Researcher: The target is a bacterial plasmid maintenance system killer protein, and the binder is a nanobody, numbered sequentially rather than by an antibody scheme.

Target: MIKSYADKRTEKFATDGKHKSIPSHIIKRALMRLVQIDSATCLNDLCLPSSNHLEGLFGDRKGQSGIRINQQYRVFFIFIGGNAYDVEIVNYY

Starting nanobody: QLQLVESGGGLVQAGGSMRLSCAASRNIEDDLVGWHRQAPGKQRELVAKIIDEAVAYADSVKGRFTISRDNTKNTVYLQMNSLKVEDTAVYYCAALEIARVETYWGQGTQVTVSS

What is the site like?

Modeller: It is mostly helical. Target Ile27, Leu31, Met32 and Val35 offer hydrophobic surface, with charged Lys28 and Asp38 nearby and a loop carrying Gly17 and Lys18. All structures and outcomes here come from comparing computed predictions, not from measurement.

Researcher: Where does a mutant with binder valine 55 to isoleucine and leucine 96 to tyrosine stand against the start?

Modeller: Behind it in predicted binding. Position 55 in CDR2 still grazes target Val35 and Ser39. In CDR3, Tyr96 keeps leucine's contact with target Gly17, hydrogen-bonds to its backbone and reaches Asp16 and Leu31. These added contacts don't explain the loss.

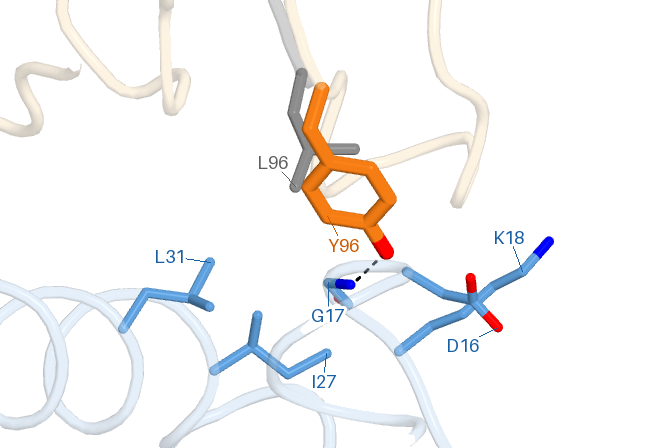
Leucine 96 to tyrosine, old side chain gray and new orange, with target Asp16, Gly17, Lys18, Ile27 and Leu31 in blue. These views use one predicted model apiece and draw its polar contacts as dashes; a bond that most other predictions lack is treated as absent in the text.

Researcher: Does isoleucine 51 to leucine make the starting design tighter or looser?

Modeller: Looser, as modelled. Ile51 in CDR2 rests against target Lys28, Leu31, Met32 and Val35, whereas leucine misses Val35. Both are hydrophobic, so shape probably matters.

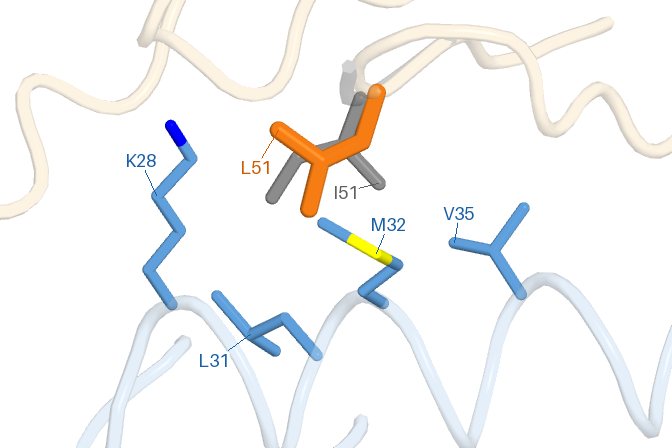
Isoleucine 51 to leucine, with target Lys28, Leu31, Met32 and Val35.

Researcher: Should I expect valine 101 to threonine to change binding?

Modeller: Yes, for the better in the prediction, making this the best design so far. Either CDR3 residue lies against target Lys18. Threonine's hydroxyl may suit that charged neighbour better than a methyl does.

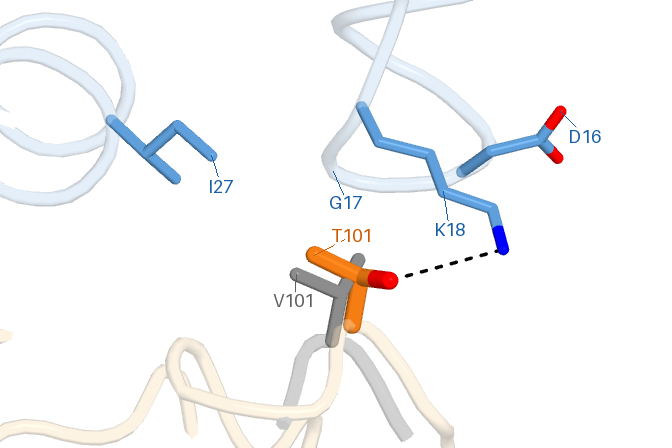
Valine 101 to threonine, with target Asp16, Gly17, Lys18 and Ile27.

Researcher: With Thr101 kept, is leucine 96 to alanine better, worse or the same?

Modeller: Far worse, with no reliable binding pose predicted. Leu96 only brushes target Asp16, Gly17 and Leu31, so its bulk may instead support the binder's loop.

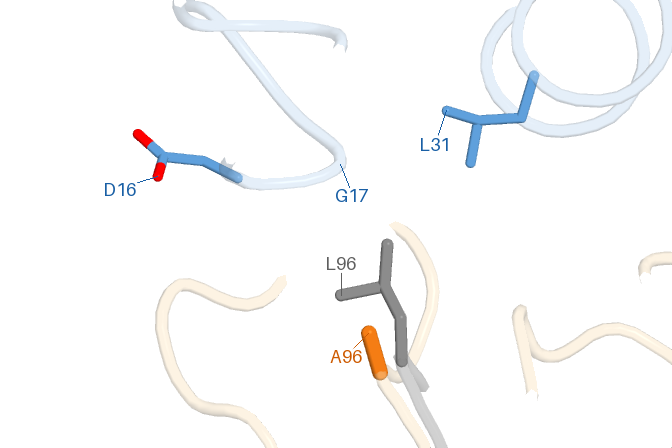
Leucine 96 to alanine, with target Asp16, Gly17 and Leu31.

Researcher: Describe binding with valine 55 to threonine and threonine 101 to valine.

Modeller: It is predicted to weaken. Position 55 still skims target Val35 and Ser39, and 101 still meets target Lys18. Undoing the helpful threonine swap could suffice to explain it.

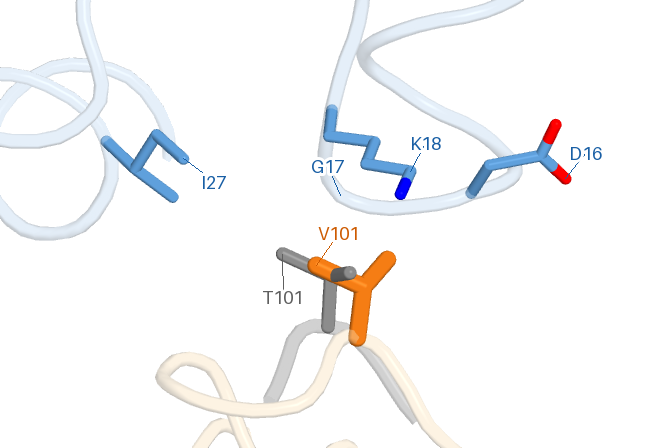
Threonine 101 to valine, with target Asp16, Gly17, Lys18 and Ile27.

Researcher: Where does aspartate 30 to serine, with threonine 101 to valine, stand?

Modeller: Behind the best design so far, as computed. Asp30 in CDR1 forms a salt bridge with target Lys28, which neutral serine hardly reaches. That may hurt, but its effect can't be separated from the reversal at 101.

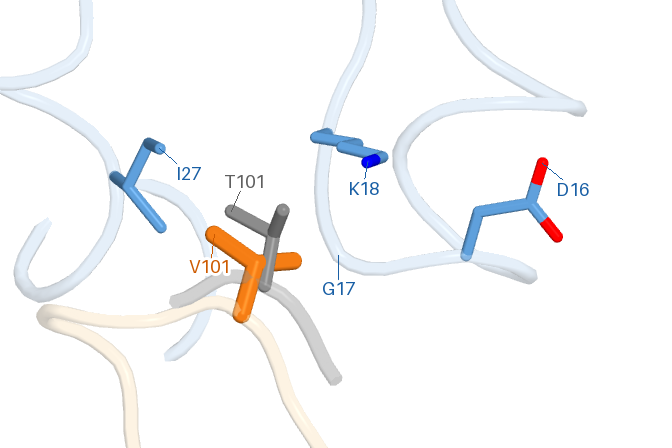
The threonine 101 to valine swap, near target Asp16, Gly17, Lys18 and Ile27.

Researcher: Is the leucine 32 to valine mutant tighter or looser?

Modeller: Much looser by prediction, and its placement becomes uncertain. Binder Leu32, in CDR1, only grazes target Val35 in the best design so far, so direct contact doesn't account for such a drop.

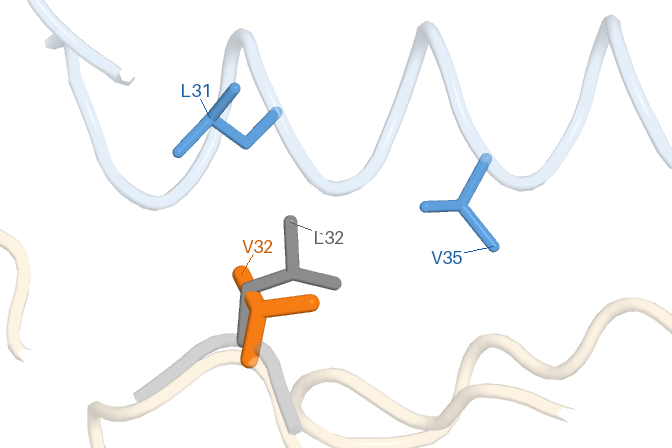
Binder leucine 32 to valine, with target Leu31 and Val35.

Researcher: Do isoleucine 51 to aspartate and isoleucine 98 to glutamate leave binding intact or change it?

Modeller: They change predicted binding greatly for the worse, leaving no dependable pose. Ile51 covers the hydrophobic patch, and Ile98 in CDR3 meets target Ile27, Lys28 and Leu31. Burying carboxylates there is probably costly.

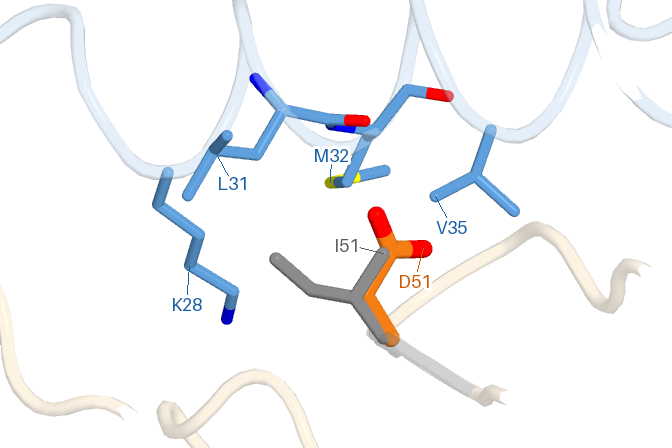
Isoleucine 51 to aspartate, overlaid on the earlier pose, with target Lys28, Leu31, Met32 and Val35.

Researcher: Is lysine 49 to glutamate with alanine 54 to glutamate better, worse or the same?

Modeller: Far worse, without a trustworthy modelled complex. Both original CDR2 residues touch target Val35, and Lys49 forms a salt bridge with target Asp38. Glu49 might repel that aspartate, and Glu54 might crowd the helix.

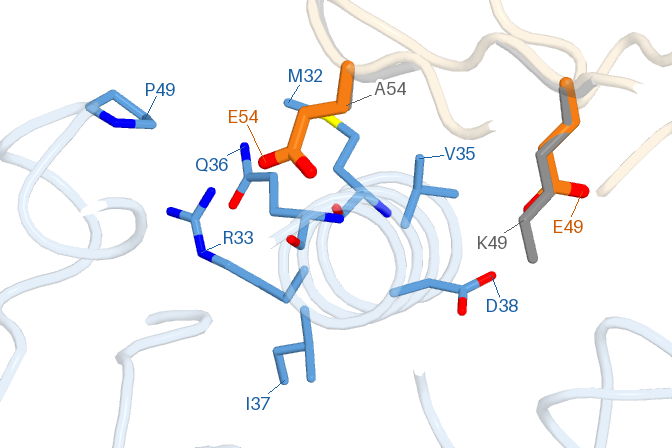
Lysine 49 and alanine 54 to glutamate, on the earlier pose, with target residues including Met32, Val35, Gln36 and Asp38.

Researcher: Describe binding with aspartate 30 to glutamine and isoleucine 51 to tryptophan.

Modeller: It is expected to be much weaker, with no convincing pose. Glutamine lacks the charge to pair with target Lys28, and tryptophan may be too large for Ile51's place on the helix. Either could be responsible.

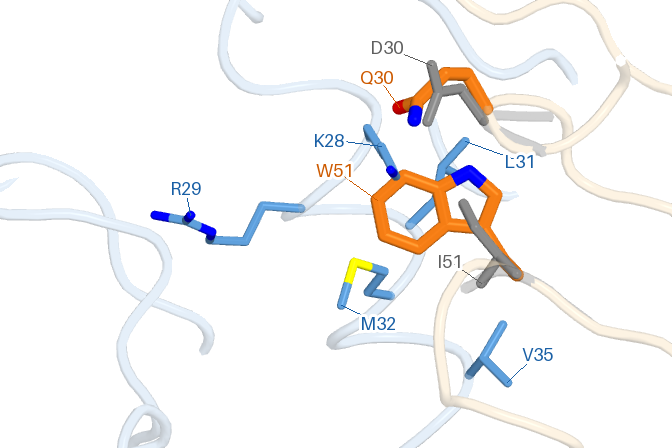
Aspartate 30 to glutamine and isoleucine 51 to tryptophan, on the earlier pose, with target Lys28, Arg29, Leu31, Met32 and Val35.

Researcher: Where does valine 55 to isoleucine with isoleucine 98 to valine stand?

Modeller: Ahead in predicted binding, so both swaps carry forward. Ile55 still only skims target Val35 and Ser39, while Val98 keeps target Ile27 but loses Lys28 and Leu31. Binder Asp52 gains target Lys28, and binder Ala54 gains target Met32 and Gln36. CDR2 may settle closer, though neither swap can take the credit alone.

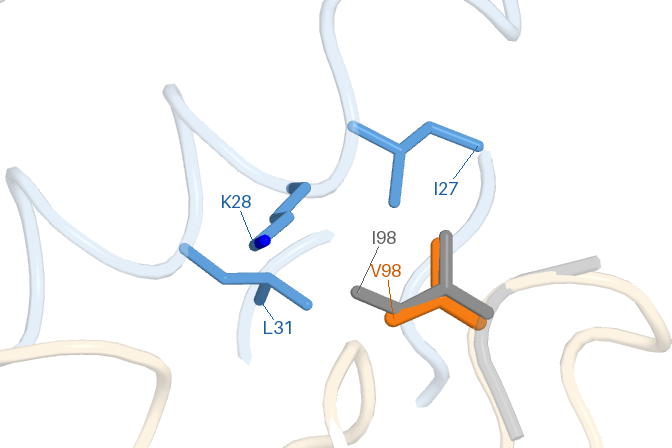
Isoleucine 98 to valine, with target Ile27, Lys28 and Leu31.

Researcher: From there, is isoleucine 51 to proline with isoleucine 55 to glycine tighter or looser?

Modeller: Far looser in the prediction, which can't place the binder reliably. Ile51's broad contact and Ile55's glancing one are both at stake, and proline and glycine could also disturb CDR2's backbone.

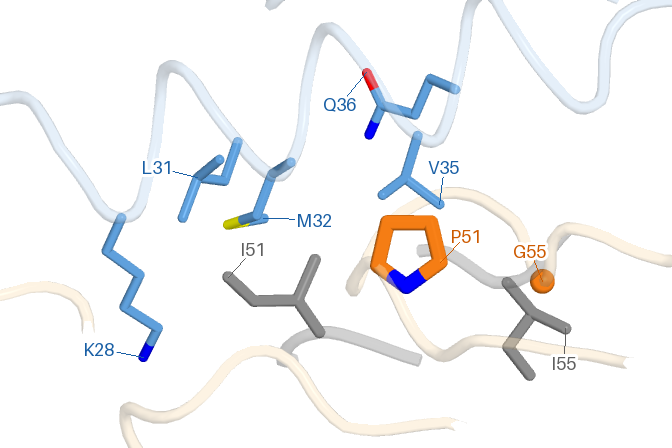
Isoleucine 51 to proline and isoleucine 55 to glycine, on the earlier pose, with target Lys28, Leu31, Met32, Val35 and Gln36.

Researcher: Should I expect aspartate 52 to phenylalanine to change binding?

Modeller: Yes, for the worse, as modelled. Phe52 keeps the contacts with target Lys28 and Met32, but binder Ala54 loses that methionine. A negative charge may suit the neighbouring lysine better than a bulky ring.

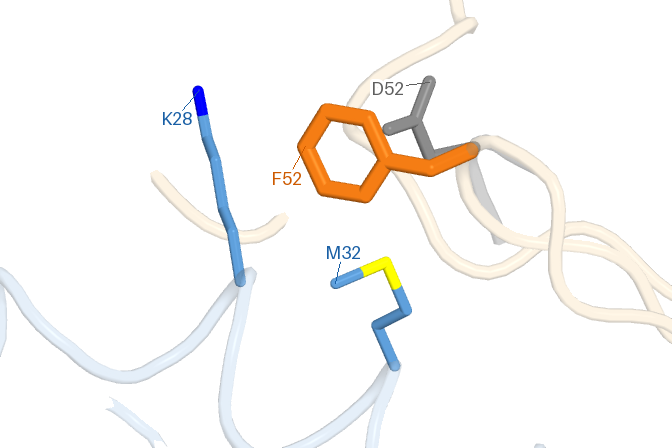
Aspartate 52 to phenylalanine, with target Lys28 and Met32.

Researcher: Is isoleucine 51 to aspartate alone better, worse or the same?

Modeller: Far worse; this swap by itself leaves no credible predicted pose. A short, charged side chain presumably can't replace isoleucine against target Leu31, Met32 and Val35, even with Lys28 nearby.

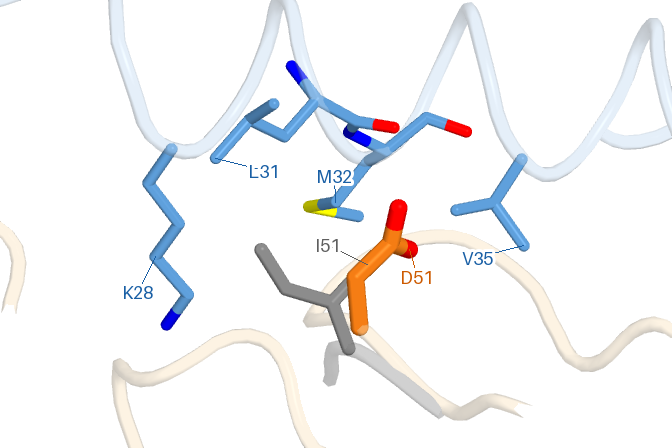
Isoleucine 51 to aspartate, on the earlier pose, with target Lys28, Leu31, Met32 and Val35.

Researcher: Describe binding with aspartate 30 to glutamate.

Modeller: Predicted binding about matches the best design so far, so Asp30 stays. Glutamate preserves the salt bridge to target Lys28, suggesting that length is negotiable when the charge remains. Binder Thr101 gains a backbone hydrogen bond to target Lys18, without clear benefit.

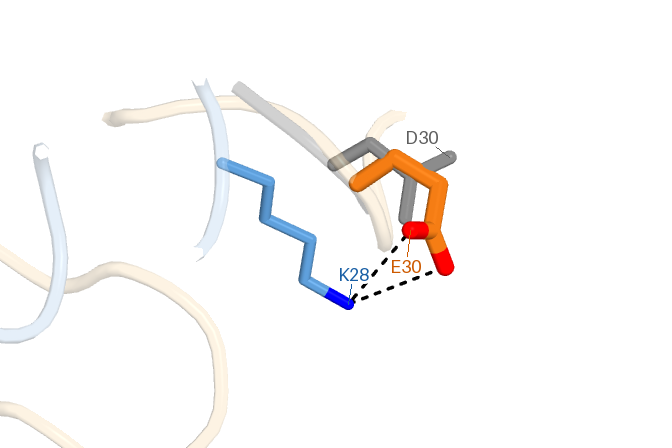
Aspartate 30 to glutamate, with target Lys28.

Researcher: Where does binder isoleucine 28 to valine stand?

Modeller: Ahead in computed binding, and it is kept. Neither residue at this CDR1 position touches the target steadily. Framework Asp59 gains target Met1, while binder Ala54 loses target Met32 and Gln36. The benefit may be indirect, through loop shape.

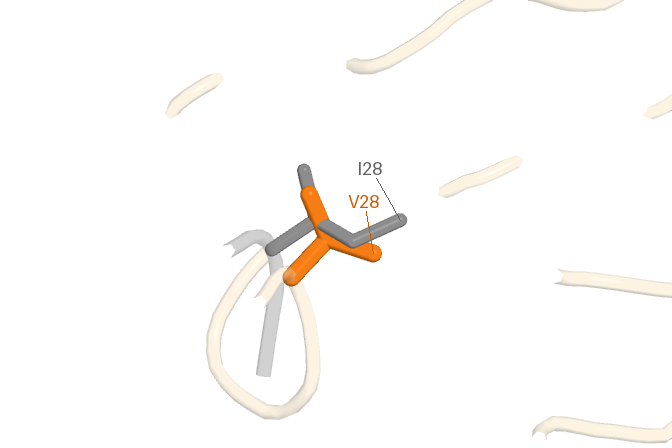
Binder isoleucine 28 to valine, with no target residue close enough to draw.

Researcher: Which design is best overall?

Modeller: The one combining isoleucine 28 to valine, valine 55 to isoleucine, isoleucine 98 to valine and valine 101 to threonine. It is predicted to bind far better than the start, with a confidently modelled interface.

Final nanobody: QLQLVESGGGLVQAGGSMRLSCAASRNVEDDLVGWHRQAPGKQRELVAKIIDEAIAYADSVKGRFTISRDNTKNTVYLQMNSLKVEDTAVYYCAALEVARTETYWGQGTQVTVSS

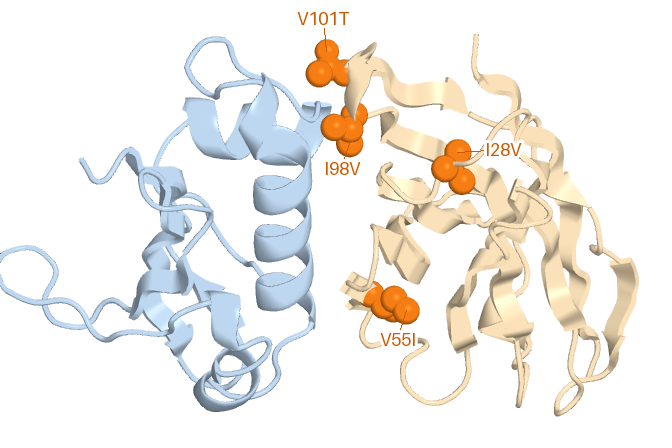
The final complex, target pale blue and binder pale orange, with side chains changed from the start as orange spheres.

Researcher: What does this target want from a binder?

Modeller: The predictions favor a closely fitting hydrophobic centre, with binder Ile51 against target Leu31, Met32 and Val35, and small Ala54 alongside. Around it they favor complementary charges: an acid at 30 and Asp52 pairing with target Lys28, and binder Lys49 with target Asp38. In CDR3, Thr101 meets target Lys18 and Val98 meets target Ile27 and Lys28. The evidence for binder positions 49, 54, 55 and 98 comes only from paired swaps.

They also favor binder Val28, Leu32 and Leu96, despite little or no direct contact. They argue against shortening those leucines, putting phenylalanine at 52, or giving position 51 a charge or a different shape.